# A minibinder interface on MgrA

The target is MgrA from Cytophagales, a transcriptional regulator of the helix-turn-helix type.

Target sequence: MSTLKILVNIRKIVRSLNLESKSIQKDFGLSMTQLLSLNHLLQCEHYQSTHRHLMELLSLNSSTVTGIINRLEKKSLVARLPKSGDKRITYVVLTAKGMKLLEDAPNVLHDRLAKKLGSLSEKEQREVNSSLEIIVSAMEIKEIEASPLLIAGEPLED

The starting binder has 63 residues: MTKEEKERLAELGIKIFLKIYREWGDDPEKREAYFAVSREHIELSDEEFEEFKKRFREELKKR

Predicted structure:
Amino acid sequence: MSTLKILVNIRKIVRSLNLESKSIQKDFGLSMTQLLSLNHLLQCEHYQSTHRHLMELLSLNSSTVTGIINRLEKKSLVARLPKSGDKRITYVVLTAKGMKLLEDAPNVLHDRLAKKLGSLSEKEQREVNSSLEIIVSAMEIKEIEASPLLIAGEPLED
Amino acid sequence: MTKEEKERLAELGIKIFLKIYREWGDDPEKREAYFAVSREHIELSDEEFEEFKKRFREELKKR
């Protein structure tokens, strides 16, 4: 069995996720950093974060993060709310529209894949998962936290 | 916006605010700010907005 075939298959998976992520960005008018910011807020325990936490998450300077938040707020996807007792700290909070956008964002690849994987026998599912675990171990990424949602990772460029 | 979309947005708005409430508490300034954001973004009528606030208070009492 060719190692090259395995690497090509991994590349196909990554390209498919990136293409679907770009399609979502086009259809909903969001940049990747905007989408990552919304997903971060969704995963926060209270659907909120601070400007500073977003700077750390995105590895971006203050003015760039302010611009991201401004654009999200203009689209009604987030809101800025002051913290009680210290009005110098502004929380960025996911809105109902922001949450609904994330619900409505088509994850066509994920949904189609999940349906097809569910139609496999239990033995076939275990074989697929075992093969993926070998790849994950070989890449030394077992410790990465991951949602079962197939969302393209953040770009390292830009 | 359809009536179904408005209802889903209202449900999500209440869900979000209940989660935020535990960290911020019942701060009247923040409560009114979030209610105002929710009304504007969901385009709630006067009647719909009063129902939204009522539903939030009812959900809060369950805890």
């Amino acid at each position: 069995m060719s190692t090259l075939k395995i690497l090509v298959n991994i590349r196909k998976i990554v390209r498919s996720l990136n293409l679907e992520s770009k399609s979502i960005q086009k259809d909903f008018g969001l940049s990747m950093t905007q989408l990552l910011s919304l997903n971060h807020l969704l995963q926060c325990e209270h659907y909120q974060s601070t400007h500073r936490h977003l700077m750390e998450l995105l590895s971006l300077n203050s003015s760039t993060v302010t611009g991201i938040i401004n654009r999200l707020e203009k689209k009604s996807l987030v809101a800025r709310l002051p913290k009680s007792g210290d009005k110098r700290i502004t929380y960025v909070v996911l809105t109902a529209k922001g949450m609904k956008l994330l619900e409505d964002a088509p994850n066509v690849l994920h949904d189609r894949l999940a349906k097809k994987l569910g139609s496999l026998s239990e033995k076939e599912q275990r074989e697929v998962n075992s093969s993926l675990e070998i790849i994950v171990s070989a890449m030394e990424i077992k410790e990465i936290e991951a949602s079962p949602l197939l969302i393209a990772g953040e770009p390292l460029e830009d | 916006m359809t009536k179904e979309e408005k209802e889903r947005l209202a449900e999500l708005g209440i869900k979000i605010f209940l989660k935020i409430y535990r960290e911020w508490g019942d701060d009247p300034e923040k409560r009114e700010a979030y209610f105002a954001v929710s009304r504007e973004h969901i385009e709630l009528s006067d009647e719909e907005f009063e129902e939204f606030k009522k539903r939030f208070r009812e959900e809060l009492k369950k805890r």

The site on the target spans a helix (A96, K97, M99, K100, E103), strands (Q48, A79, Y91, V93) and loops (H46, Y47, S76, L81 to S84, T95). The binder's helix 1 runs from the target helix toward H46 and Q48, while its helix 2 lies along P82, L81 and A79.

All structures and outcomes here come from structure prediction, and none is a laboratory measurement. Each variant is made from the parent sequence, meaning the best design up to that point, and is compared with it. Changes always refer to binder residues.

## Binder helix 1 against the target's helix and strands

The L12E/E29V variant is a far poorer predicted binder, with no reliable placement on the target. In the parent, L12 sits among the target's A96, M99, K100 and E103, whereas E29 only grazes P82. A carboxylate in a largely nonpolar spot beside E103 is the likelier problem, though the two changes are not separated.

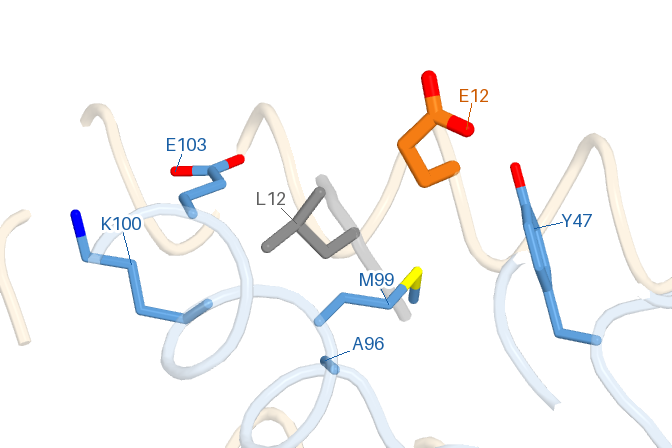
L12E near target A96, M99, K100 and E103, with the old side chain gray, the new one orange and target residues blue. These views use one predicted model apiece and draw its polar contacts as dashes; some don't hold up in repeat predictions, and the text doesn't count them.

L12G/K15I is expected to hurt badly, and the complex is again uncertain. K15 hardly reaches the target's Y47, so suspicion falls on glycine, which removes the whole leucine side chain and tends to destabilize a helix.

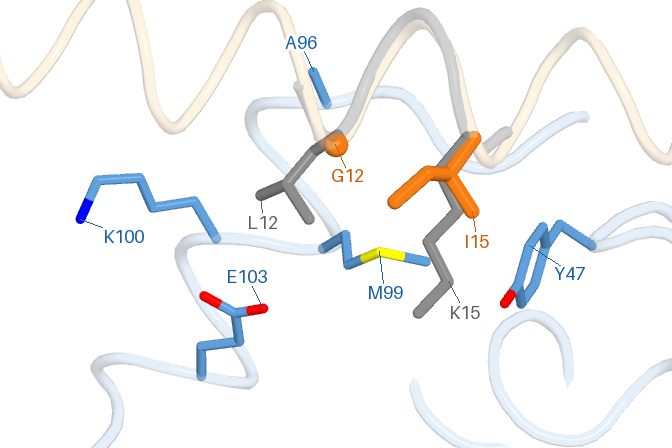
L12G/K15I laid onto the parent's pose, with target Y47, A96, M99, K100 and E103.

I20L is expected to help a great deal. Isoleucine touches the target's V93; leucine keeps that contact and also reaches Q48, while the binder's E23 gains a hydrogen bond to H46. Leucine branches one carbon farther from the backbone, which probably suits both the helix and this strand surface. This variant becomes the parent sequence.

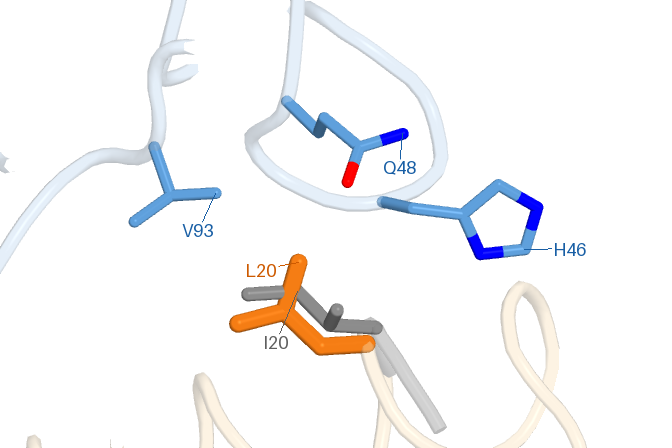
I20L with target H46, Q48 and V93.

L12I/R22P gives a much poorer predicted binder that has no dependable pose. Isoleucine may fit badly where leucine meets the target helix. However, proline at position 22, where arginine only brushes the target's H46, could disrupt helix 1 by itself.

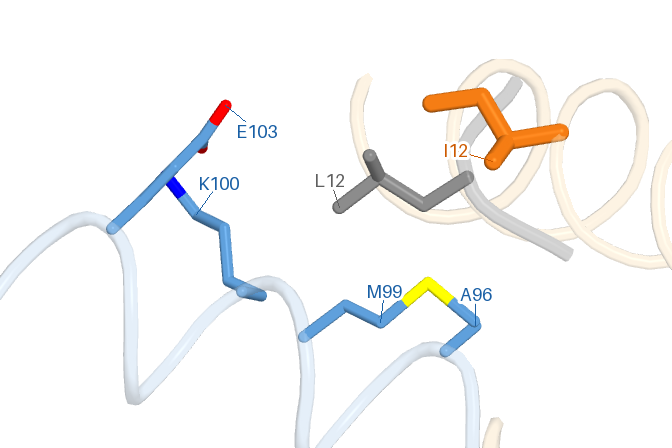
L12I with target A96, M99, K100 and E103.

## The target's strands and neighboring loops

A33T/Y34K is expected to hurt severely, and the model cannot settle on a complex. In the parent, these helix 2 residues rest against the target's P82 and V93 respectively. Putting a hydroxyl and a charge against those nonpolar side chains plausibly spoils the fit, but either change could be responsible.

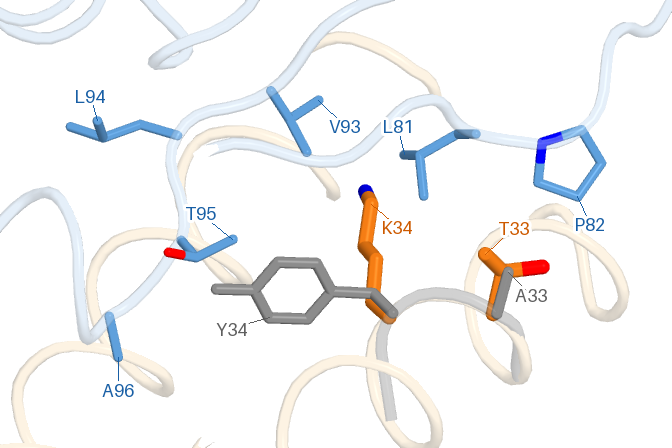
Y34K and A33T laid onto the parent's pose, with target L81, P82, V93 and A96.

The W24Q/A33V variant is a poorer predicted binder. Glutamine preserves tryptophan's hydrogen bond to the target's Q48 but trades contact with L81 for H46. V33 adds L81 to its contact with P82, and the binder's K30 loses a hydrogen bond to S84. The large ring at 24 may offer something beyond hydrogen bonding, although valine could also carry the cost.

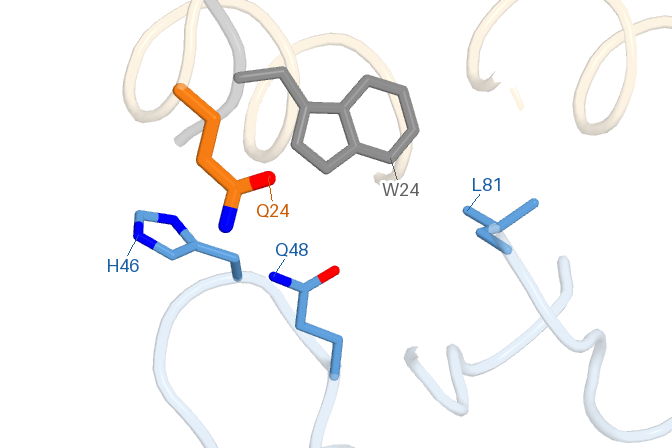
W24Q with target H46, Q48 and L81.

I16V/E29A is expected to hurt. I16, in the middle of helix 1, contacts the target's Y47, T95 and M99, and the shorter valine misses T95. The binder's H41 also loses T95. Alanine at 29 gives up only faint contact with the target's P82 and K83, so the thinner packing around T95 seems the better explanation.

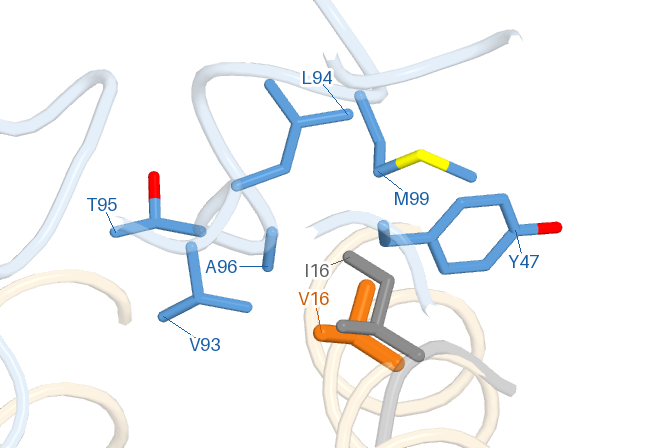
I16V with target Y47, T95, A96 and M99.

E29D/K30R leaves predicted binding about the same. D29 has no lasting contact with the target. R30 replaces lysine's hydrogen bond to the target's S84 with one to the P82 backbone, and lies against P82 and K83. Either long, basic side chain appears able to serve this loop. The parent sequence is kept.

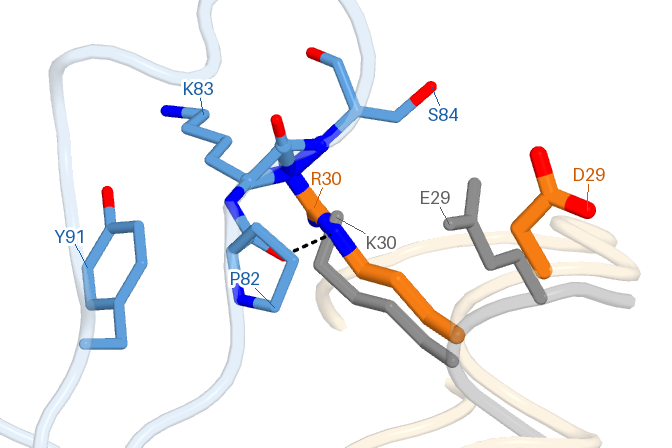
K30R and E29D with target P82, K83, S84 and Y91.

## Along binder helix 1, from target K100 to H46

With L9V/L20N, the binder is expected to fare far worse, and its position becomes uncertain. The parent's L9 lies against the target's A96 and K100, and L20 against Q48 and V93. Valine shortens one hydrophobic contact and asparagine makes the other polar, so both are plausible causes.

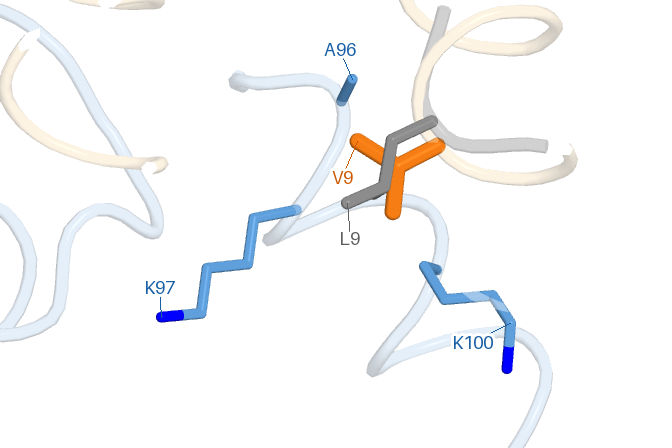
L9V with target A96, K97 and K100.

E23D/E29K is a better predicted binder. The shorter aspartate stays against the target's H46 but moves its hydrogen bond from H46 to Q48. On helix 2, K29 settles against the target's P82, which glutamate only skimmed. Either adjustment could account for the gain, and both pass into the new parent sequence.

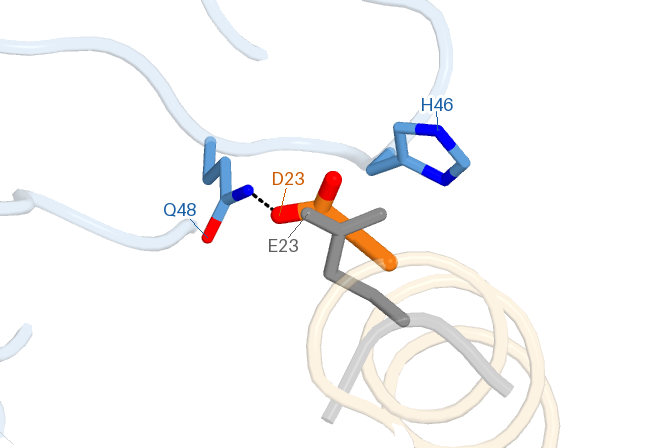
E23D with target H46 and Q48.

R8L, on its own, is expected to hurt greatly. Leucine still touches the target's K100 but cannot form arginine's salt bridge to E103, and the binder's L12 loses contact with E103 too. This end of helix 1 seems to need a long, positive side chain near the target's acid, and hydrophobic contact does not replace it.

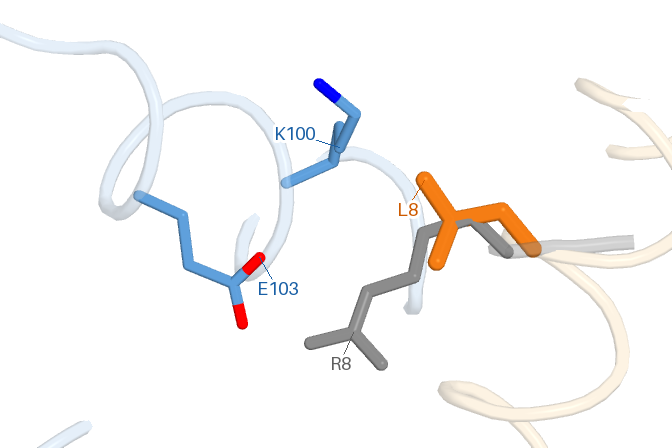
R8L with target K100 and E103.

I16V alone makes a poorer predicted binder. Valine again retains the target's Y47 and M99 while falling short of T95. The binder's K15 picks up M99, but on helix 2, A33 loses P82 and Y34 loses V93. Removing one methyl group is enough to do harm, which supports blaming valine in I16V/E29A.

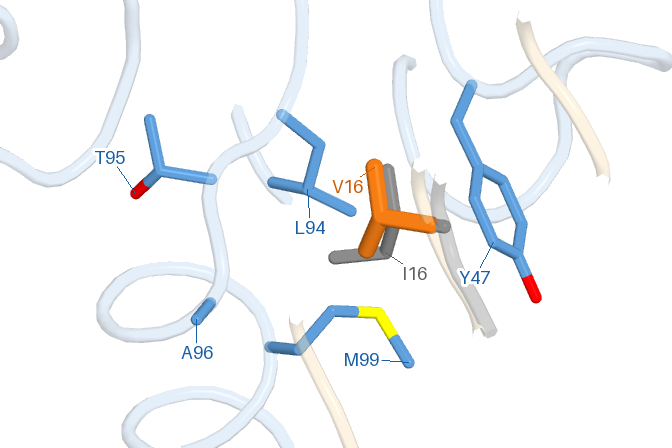
I16V with target Y47, T95, A96 and M99.

For I16T, the expected harm is large, and no trustworthy pose emerges. Threonine is about the size of valine but has a hydroxyl in place of a methyl. Comparing the two suggests that the patch formed by the target's Y47, T95 and M99 needs nonpolar character as well as enough bulk.

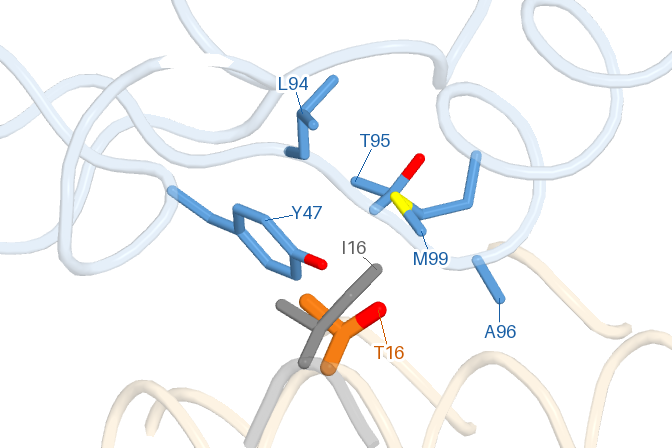
I16T with target Y47, T95, A96 and M99.

E5R/L12M is a far poorer predicted binder, without a well-defined complex. Methionine is hydrophobic, but its flexible, unbranched chain may not match leucine's fit against the target's A96 and M99. E5 has no persistent contact in this parent, yet an arginine there could be repelled by the target's K100. The cause remains open.

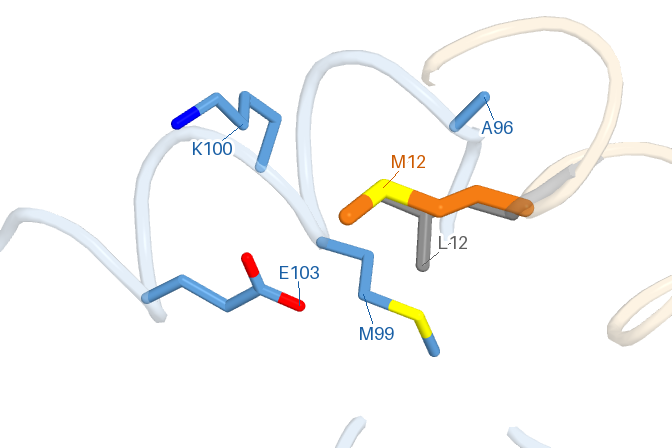
L12M with target A96, M99, K100 and E103.

## The binder's helices and the turn between them

I16H/K30Q is expected to hurt substantially, leaving the binder with no clear placement. In this parent, K30 makes only glancing contact with the target's L81, P82, S84 and Y91. Given the results for valine and threonine, a polar ring in the snug position 16 is the likelier culprit, though it is not tested alone.

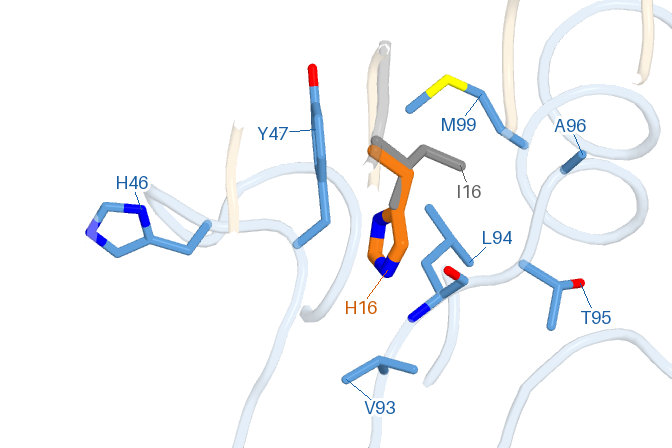
I16H laid onto the parent's pose, with target Y47, V93, T95 and M99.

D27S/K30L yields a poorer predicted binder. Serine, in the binder's loop, loses aspartate's slight contact with the target's S84, and L30 only grazes L81 and P82. The binder's W24 gains contact with Q48, K83 and Y91, while Y34 loses V93. Leucine cannot hydrogen bond to the target loop as lysine or arginine can, which may matter, but these mixed shifts give no clear explanation.

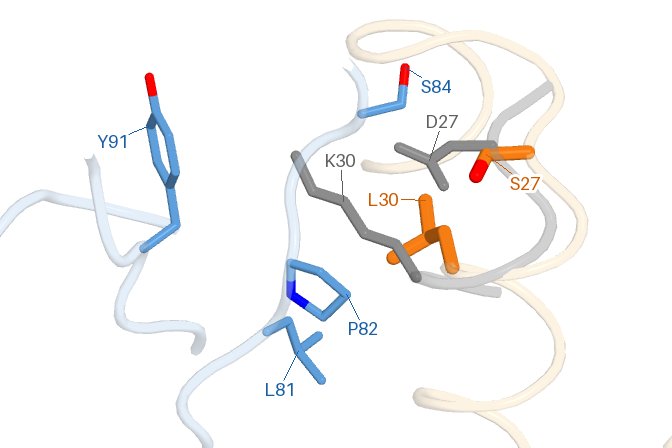
K30L and D27S with target L81, P82, S84 and Y91.

L9E/R22K is expected to hurt heavily, and the model finds no convincing arrangement. R22K is a conservative change at a position that scarcely meets the target's H46. L9 lies against the target's A96, K97 and K100, so its loss probably dominates. Nearby lysines need not invite an acid, since leucine can use the hydrocarbon parts of their side chains.

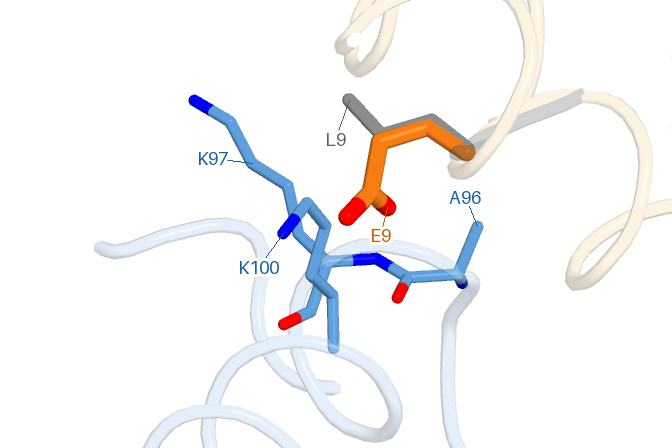
L9E laid onto the parent's pose, with target A96, K97 and K100.

D23K/P28K is expected to help. K23 gives up aspartate's hydrogen bond and lies against the target's H46 and Q48. Position 28, at the start of helix 2, has no steady contact before or after. The binder's W24 shifts from L81 to Q48 and Y91, K30 gains a hydrogen bond to the P82 backbone, and L12 loses E103. The benefit could come from K23 directly or from K28 reshaping the turn. Both changes are kept.

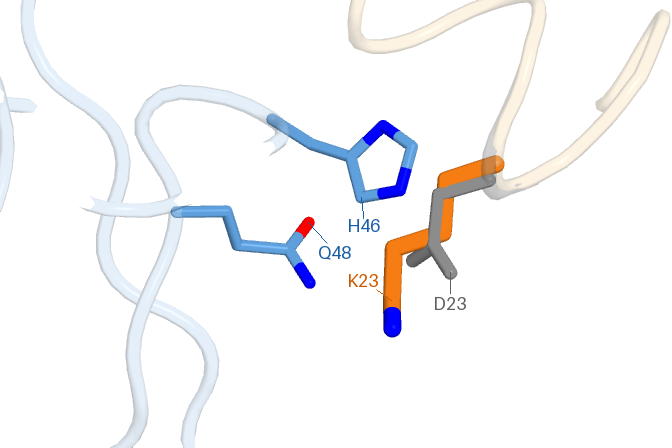
D23K with target H46 and Q48.

## The whole interface

The best design carries I20L/E23K/P28K/E29K relative to the start. It is a far better predicted binder, and its interface is modelled with confidence.

Final sequence: MTKEEKERLAELGIKIFLKLYRKWGDDKKKREAYFAVSREHIELSDEEFEEFKKRFREELKKR

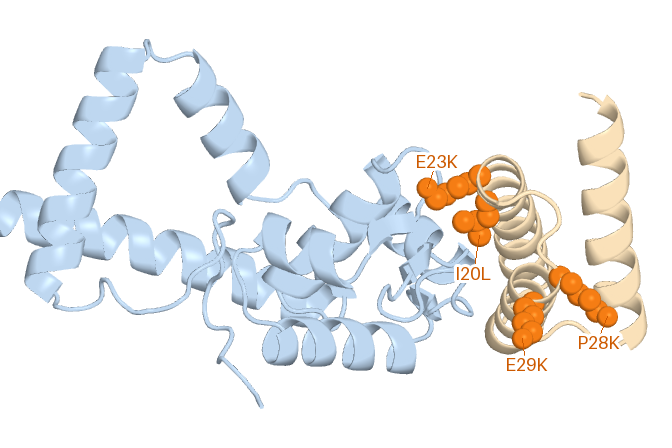
The final complex, with the target pale blue, the binder pale orange and side chains that differ from the start as orange spheres.

The predictions favor a hydrophobic stripe on binder helix 1. L9 and L12 cover the target helix around A96 and K100, I16 meets Y47, T95 and M99, and L20 spans Q48 and V93. Shape matters: leucine is preferred to isoleucine at 20, and isoleucine to valine or threonine at 16. Every variant altering 9 or 12 fares much worse, though each also carries a second change.

At the edges, the predictions favor arginine at binder position 8 near the target's K100 and E103, although its salt bridge is not evident in the final model. Lysine at 23 and tryptophan at 24 suit the surface around the target's H46, Q48 and Y91. On helix 2, K29 and the small A33 meet the target's P82, lysine or arginine at 30 can hydrogen bond to that loop, and Y34 covers V93. These preferences beyond position 8 rest on paired changes. The binder's V37, against A79, and H41, hydrogen bonded to the K97 backbone, complete the interface but are never varied.

The predictions argue against smaller, polar or charged side chains in the hydrophobic stripe and against replacing R8 with leucine. More tentatively, they disfavor glycine or proline within helix 1 and polar substitutions at binder positions 33 and 34.